The starting design is a nanobody for which no reliable docking position emerges on its target, a bacterial thioredoxin. All structures and binding effects here are computed predictions, not measurements.

Target: MAHAQKVPFQELIKQSDVPILIDFWAPWCGPCRAMAPVLQQIADRYRGQLKVLKINVDDNPAIANHYRIQSIPTLMLFEQGKVVMQQAGAVPYEALAERLKPFLKAAA

Starting nanobody: DVQLQESGGGLVQAGGSLRLSCAASGSTFSIRVMGWWRQAPGKEREFVARIINGDDILLADSVKGRFTISIDSAENTLALQMNRLKPEDTAVYYCFAMDSRYYWGQGTQVTVSS

Modelled complex:
């Protein structure tokens, strides 16, 4: 194949064997940029139990509209294609980790 | 807060042109994105166009080549020039703006008759 094929967003979130945390953000949004290190800590802490992905709303307006994003940053946790947790606004690592725990399976 | 006021909607014959305007007022200094969405009866809102920092433009595929988005920074006014209009362009057109929150206008009706 000459080009990498992008997986449609809906297929991506349905096919995951672990929950996917989506960060809806934009480059010009200061609080969104402040969330980057928090999300990296989450990704590192829950490697293998959670995927962390970012959706730039400037480039993906249809996705943002479908999920009725009213402000950024907004975090959404997807499990088997369904939104199971949502957090509007920037949040510290500890608060986010606490909110995620009920949706994560214990590591073996 | 930011207030948005659309104008320029109306009835136009297919093939015609129409220019929409959106004036922003209030706490506008931190706005980075402005644009347009539209909603036909019984459908979800559809993205039309947006502009970032006055120069980074994205248009929906369905309107490329027919619609042009621009902003007058001196007047803080967003414009949508709509050419070669089709009946399928009939909708309420909503202006939007963002700083970290989405702000919406009340909408202006565009009706394109065949």
């Amino acid at each position: 194949m000459a080009h990498a094929q992008k997986v449609p967003f809906q297929e991506l979130i349905k096919q995951s064997d672990v929950p996917i945390l989506i960060d809806f953000w934009a480059p010009w949004c200061g609080p969104c940029r402040a969330m980057a290190p928090v999300l990296q800590q989450i990704a590192d802490r829950y490697r293998g139990q959670l995927k962390v992905l970012k959706i730039n709303v400037d480039d993906n307006p249809a996705i943002a509209n479908h999920y009725r994003i009213q402000s950024i940053p907004t975090l959404m946790l997807f499990e088997q294609g369904k939104v199971v947790m949502q957090q509007a606004g920037a949040v510290p690592y500890e608060a986010l980790a606490e909110r995620l725990k009920p949706f994560l399976k214990a590591a073996a | 807060d930011v207030q948005l006021q659309e104008s320029g909607g109306g009835l136009v014959q297919a093939g015609g042109s129409l220019r929409l305007s959106c004036a922003a007022s209030g706490s506008t200094f931190s706005i980075r994105v402005m644009g347009w969405w539209r909603q036909a009866p019984g459908k979800e809102r559809e993205f039309v166009a947006r502009i970032i920092n006055g120069d980074d433009i994205l248009l929906a595929d369905s309107v490329k080549g027919r619609f042009t988005i621009s902003i007058d920074s001196a007047e803080n006014t967003l414009a949508l020039q709509m050419n070669r209009l089709k009946p399928e362009d009939t909708a309420v057109y909503y202006c939007f703006a963002m700083d970290s929150r989405y702000y919406w206008g009340q909408g202006t009706q565009v009706t394109v008759s065949s």

Residues are numbered sequentially along each chain, not by an antibody scheme. Mutations are always in the nanobody, whose binding loops are CDR1, CDR2 and CDR3. Each round is compared with the baseline, the best design so far.

## Round 1

Q: Does predicted affinity rise or fall with I to V at position 52 and Y to S at position 102?

A: It is predicted to fall. These mutations shrink side chains in CDR2 and CDR3, but neither design docks convincingly, so contacts offer no explanation. The baseline stays.

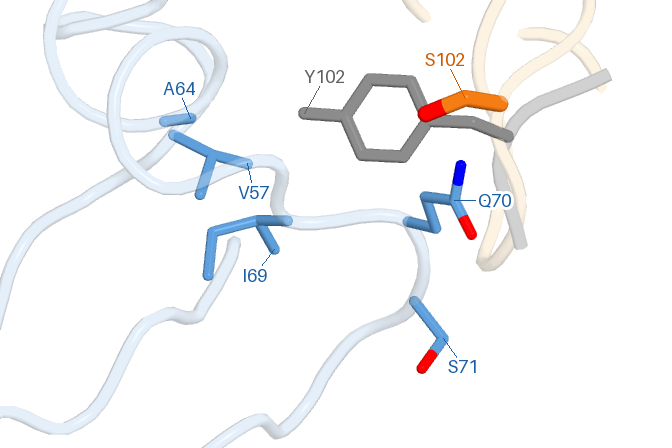
Y to S at position 102 near target I69, Q70 and S71, with the old side chain gray, the new one orange and target residues blue. The close-ups each come from a single predicted structure, whose polar contacts are dashed; a bond that most other predictions lack is treated as absent in the text.

## Round 2

Q: Suppose we introduce L to R at position 58 and S to Y at position 100. What happens to binding?

A: It is predicted to weaken. CDR2 gains a charge and CDR3 an aromatic ring, yet there is still no dependable pose to interpret. The pair is dropped.

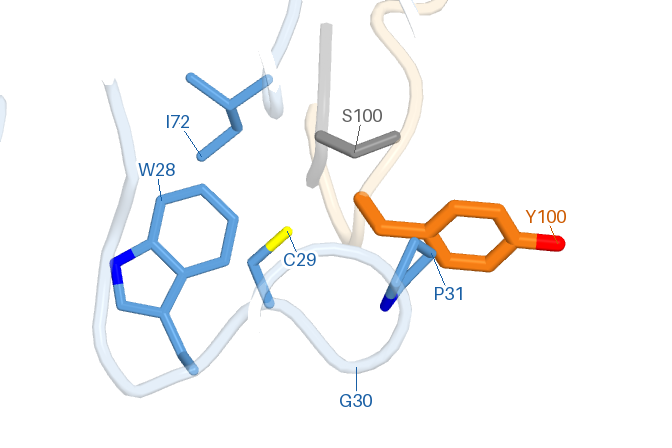
S to Y at position 100, with target W28, C29, P31 and I72.

## Round 3

Q: How does S to Y at position 100 alone affect the favourability of binding?

A: Predicted favourability goes up, and a credible pose appears. The nanobody's Y100 rests against target W28, C29 and P31, and forms a backbone-to-backbone hydrogen bond with target I72. A broad ring probably covers this largely nonpolar patch as serine cannot. This becomes the baseline, and it implicates R58 in the previous round's loss.

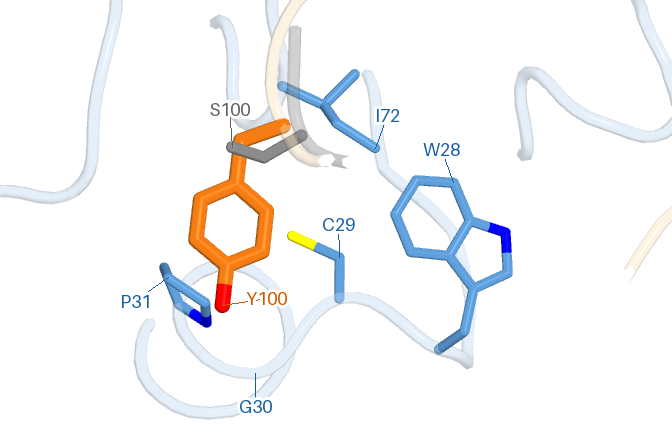
S to Y at position 100, beside target W28, C29, P31 and I72.

## Round 4

Q: Is L to V at position 58, with Y to Q at position 102, a gain or a loss?

A: A large predicted loss. In the baseline, L58 leans on target P61, while Y102 lies against target I69 and Q70 and bonds to the Q70 backbone. The variant has no reliable pose, perhaps because both replacements offer less nonpolar surface. Neither is kept.

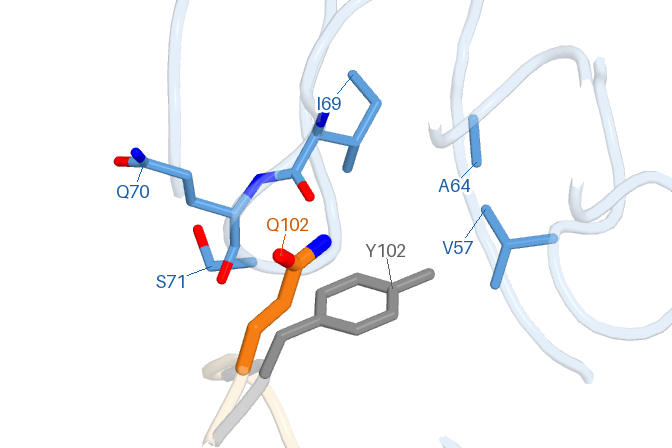
Y to Q at position 102, overlaid on the earlier pose near target I69 and Q70.

## Round 5

Q: What are L to R at position 58 and Y to S at position 100 likely to do?

A: Sharply diminish predicted binding. Docking becomes uncertain, as serine removes the ring from target W28, C29 and P31 and arginine brings a charge to the site facing target P61. Both are discarded.

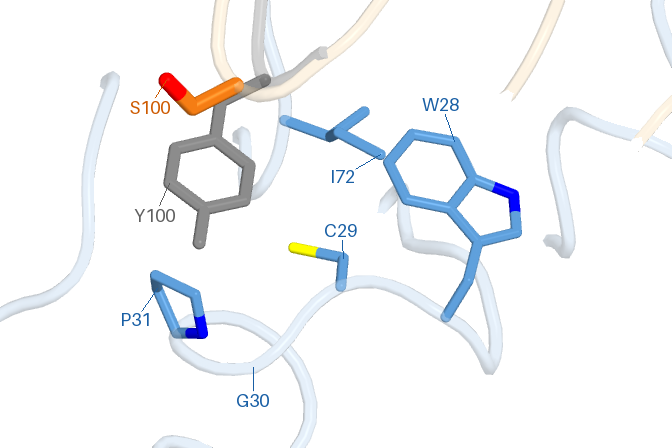
Y to S at position 100, overlaid on the earlier pose near target W28, C29 and P31.

## Round 6

Q: Do I to W at position 52 and R to N at position 101 gain or lose affinity?

A: They lose a great deal in the model. The baseline's I52 packs against target D58, and its R101 against target S71. The variant finds no clear pose. Tryptophan may be too bulky, but the two effects cannot be separated. The baseline stands.

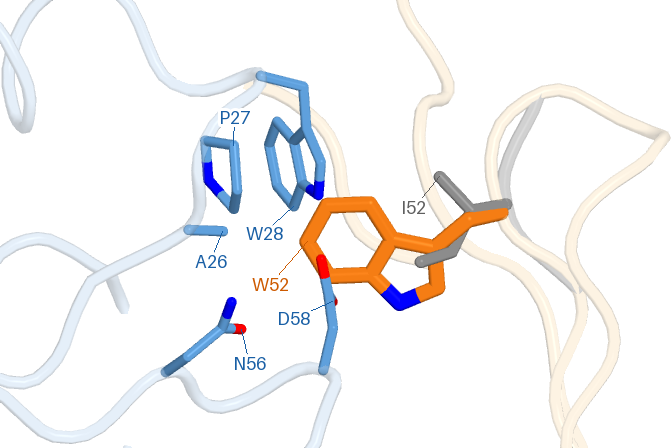
I to W at position 52, overlaid on the earlier pose near target W28 and D58.

## Round 7

Q: Suppose R to K at position 32 and L to M at position 58 go in together. What follows?

A: Binding is predicted to improve, and both enter the baseline. In CDR1, K32 still lies against target W28 but lacks arginine's hydrogen bond to that residue's backbone. M58 takes over leucine's contact with target P61. These flexible side chains may fit more comfortably, though the contacts do not explain the gain or show which earns it.

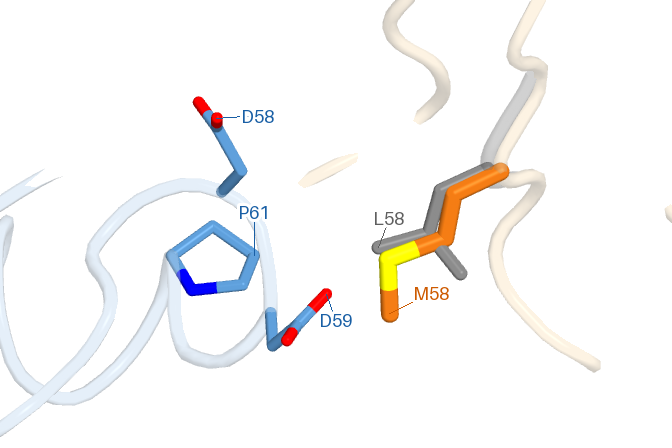
L to M at position 58, with target D58, D59 and P61.

## Round 8

Q: How is binding affected by K to R at position 32 and Y to H at position 100?

A: Its computed favourability drops steeply, and the pose is no longer trustworthy. R32 sat against target W28 in an earlier baseline, so suspicion falls on histidine, a smaller, more polar cover for target W28, C29 and P31. Neither carries forward.

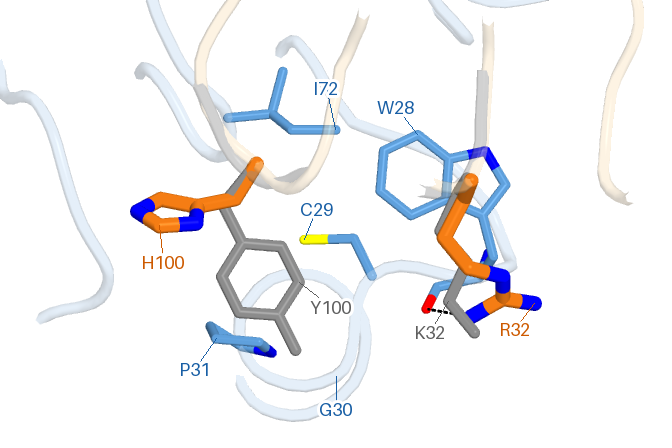
Y to H at position 100 and K to R at position 32, with target W28, C29 and P31.

## Round 9

Q: Would you call R to H at position 50, with Y to K at position 102, a gain or a loss?

A: A heavy loss, by prediction, with no settled pose. The baseline's R50, in CDR2, forms a salt bridge with target D59 and a hydrogen bond to the target's D58 backbone. Shorter, mostly neutral histidine probably cannot replace it, while lysine removes the ring beside target I69 and Q70. Both are rejected.

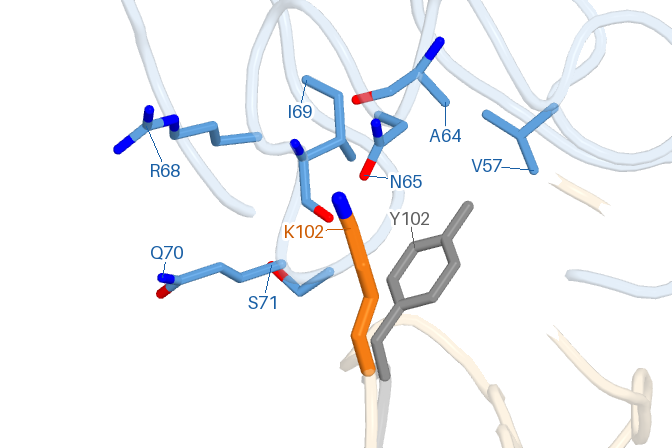
Y to K at position 102, overlaid on the earlier pose near target I69 and Q70.

## Round 10

Q: What should we expect from D to P at position 99 and Y to S at position 102?

A: Much weaker predicted binding, without convincing docking. D99 only grazes target W28, but proline could distort CDR3 next to Y100. Serine also gives up the surface that Y102 lays on target I69 and Q70. The baseline is unchanged.

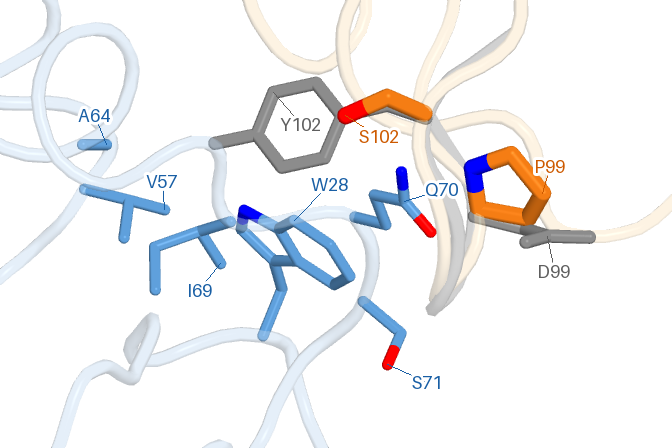
Y to S at position 102 and D to P at position 99, overlaid on the earlier pose near target W28, I69 and Q70.

## Round 11

Q: Does K to W at position 32 gain or lose affinity?

A: It is predicted to lose a lot, and is dropped. The pose that holds K32 against target W28 becomes unreliable. Since lysine and arginine have both fitted here, the site seems to suit a slender, positively charged chain better than a rigid double ring.

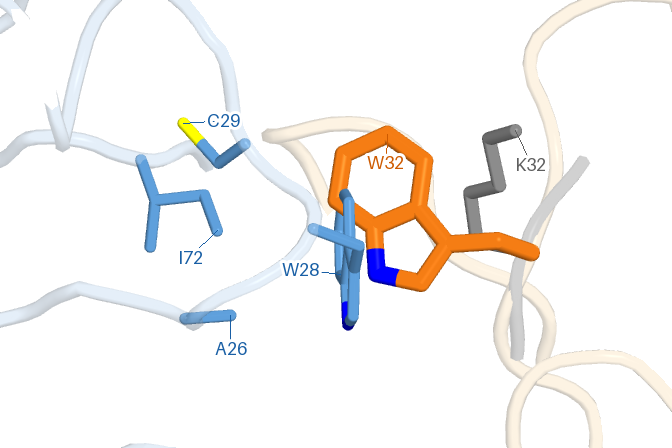
K to W at position 32, overlaid on the earlier pose near target W28.

## Round 12

Q: Suppose we make R to Q at position 50 and Y to R at position 102. How does binding respond?

A: It is expected to weaken greatly, and no firm pose remains. Glutamine has no charge to pair with target D59, and arginine may be a poor substitute for tyrosine against target I69 and Q70. Either could be responsible, and neither is kept.

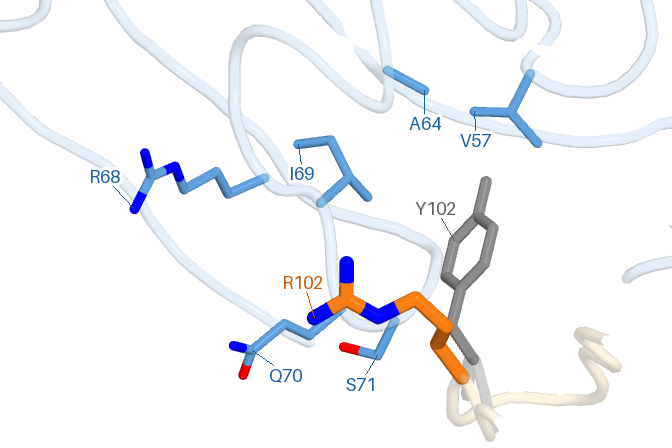
Y to R at position 102, overlaid on the earlier pose near target I69 and Q70.

## Round 13

Q: How do M to Y at position 98 and Y to T at position 102 affect binding?

A: Modelled favourability falls sharply, leaving the docking uncertain. The baseline's M98, in CDR3, nestles among target W28, V57 and I72, where tyrosine may be too large. Threonine meanwhile offers target I69 and Q70 less surface. The baseline holds.

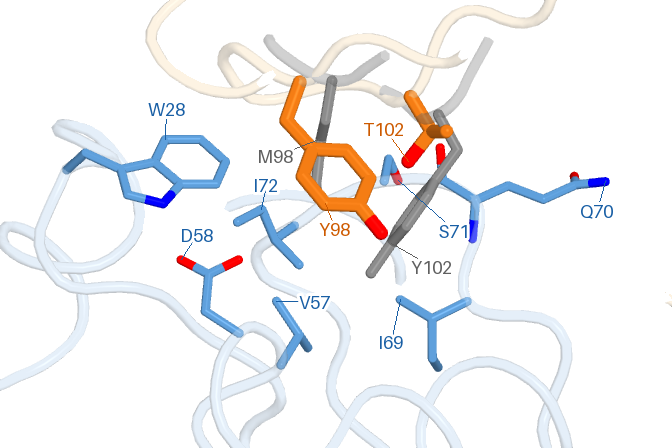
Y to T at position 102 and M to Y at position 98, with target W28, V57, I69, Q70 and I72.

## Round 14

Q: Is R to Q at position 101 a gain or a loss?

A: Seemingly neither, as predicted binding is about the same. Both side chains only brush target Q70 and S71, suggesting that the positive charge contributes little. The baseline keeps R101.

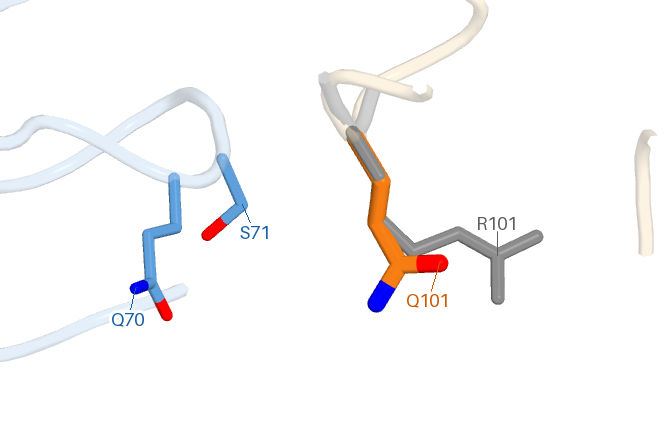
R to Q at position 101, with target Q70 and S71.

## Round 15

Q: What is I to M at position 52 likely to do?

A: Greatly reduce predicted binding, so I52 stays. The pose with isoleucine against target D58 gives way to an uncertain one. Methionine is similarly nonpolar and about as large, so isoleucine's particular branched shape probably matters.

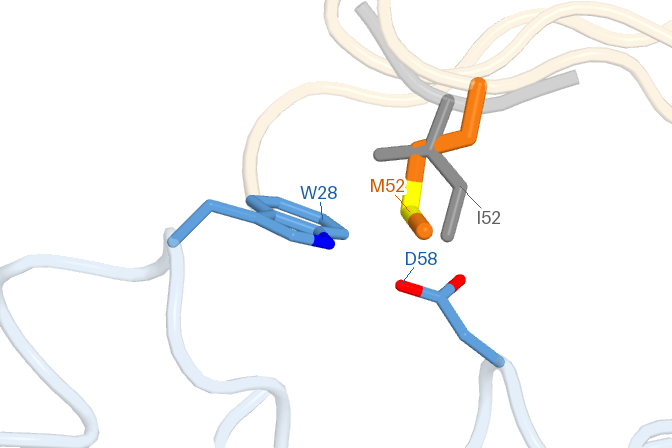
I to M at position 52, with target W28 and D58.

## Round 16

Q: Is affinity gained or lost with Y to F at position 100 and Y to I at position 102?

A: Much is lost in the prediction, along with any clear pose. The tyrosines face target W28, C29 and P31, and target I69 and Q70, respectively. Both replacements are nonpolar, so greasiness alone seems insufficient, though the missing hydroxyls and the missing ring cannot be judged separately. Both tyrosines stay.

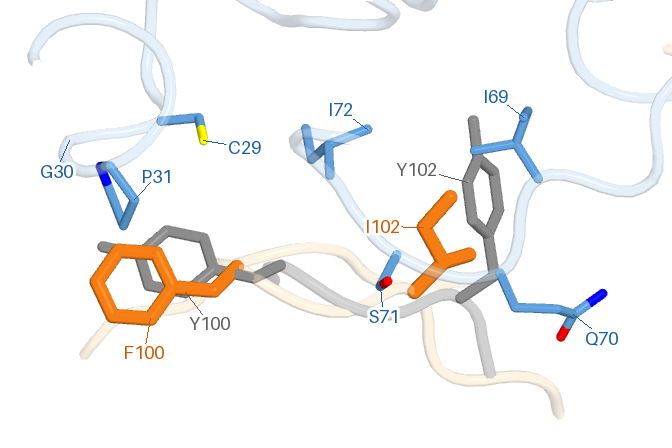
Y to F at position 100 and Y to I at position 102, with target C29, P31, I69 and Q70.

## Round 17

Q: Suppose M to R at position 58 is introduced. What happens?

A: Predicted binding weakens greatly, and the docking becomes doubtful. Methionine's contact with target P61 is nonpolar, and a charged group probably suits that ring poorly, despite the target's nearby D58 and D59. This agrees with round 2, and M58 stays.

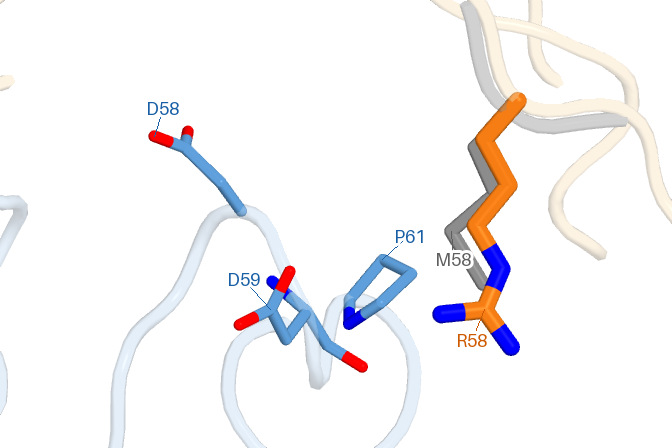
M to R at position 58, overlaid on the earlier pose near target D58, D59 and P61.

## Round 18

Q: How is binding affected by K to L at position 32 and M to L at position 58?

A: Computed favourability goes far down, with no dependable pose. L58 has packed against target P61 before, so the likelier cause is losing the long, charged side chain beside target W28, although this pair cannot prove it. Both are dropped.

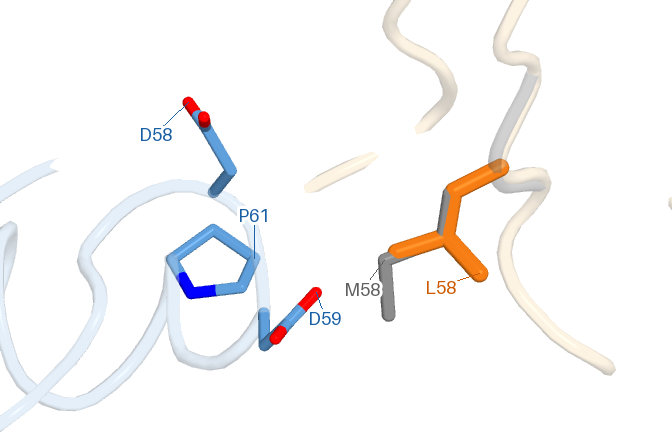
M to L at position 58, overlaid on the earlier pose near target P61.

## Round 19

Q: Is M to H at position 98, with R to Q at position 101, a gain or a loss?

A: A large predicted gain, and both are kept. H98 retains methionine's contact with target W28, gives up those with V57 and I72, and adds a hydrogen bond to target D58. Q101 still only skims target Q70 and S71. Since Q101 alone made little difference, histidine probably drives the gain, its compact ring serving both an aromatic and an acidic neighbour.

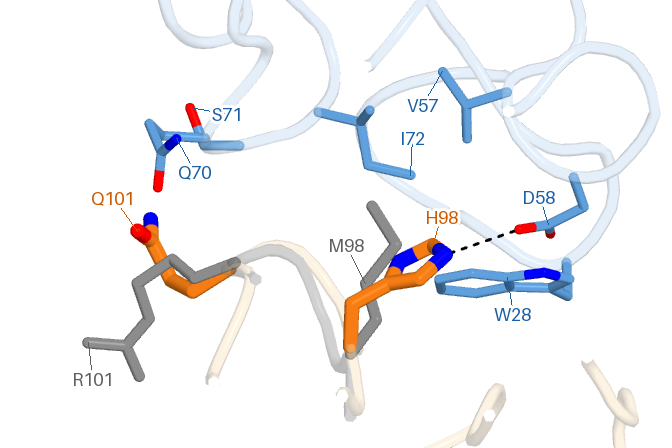
M to H at position 98 and R to Q at position 101, with target W28, D58, Q70 and S71.

## The best design

The round 19 design is best overall, with a confidently modelled interface and far better predicted binding than the start. It carries K32, M58, H98, Y100 and Q101.

Final nanobody: DVQLQESGGGLVQAGGSLRLSCAASGSTFSIKVMGWWRQAPGKEREFVARIINGDDIMLADSVKGRFTISIDSAENTLALQMNRLKPEDTAVYYCFAHDYQYYWGQGTQVTVSS

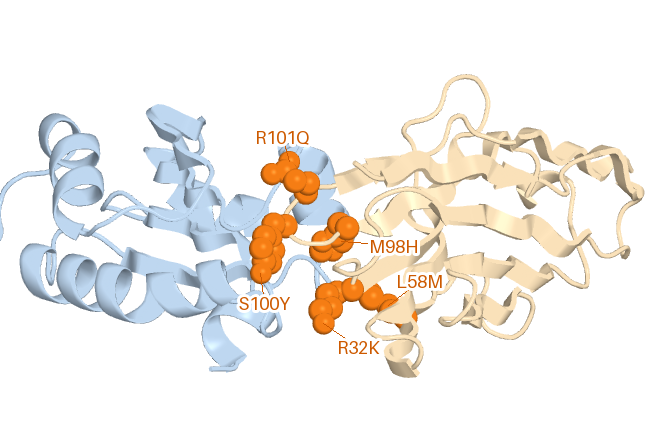
The whole final complex, with the target pale blue, the nanobody pale orange and side chains that differ from the start as orange spheres.

## What this target wants

The predictions favor surrounding the target's W28 with the nanobody's K32, V33, H98 and Y100. Position 100 suits tyrosine, which also covers target C29 and P31. Position 98 suits a small ring that can hydrogen-bond to target D58, and position 32 a long, positive side chain. Backbone bonds from Y100 to target I72 and from Y102 to target Q70 anchor CDR3. Every replacement of Y102 fares worse in the models, though always alongside another mutation.

In CDR2, the predictions favor R50 pairing with target D59, branched I52 against target D58, and nonpolar methionine or leucine at position 58 against target P61. The framework completes the interface: W37 and F47 also meet target P61, while W37 and R45 contact target N65.

Position 101 tolerates arginine or glutamine. The predictions argue against tryptophan at 32, methionine at 52, arginine at 58, and giving up either tyrosine at 100 or 102.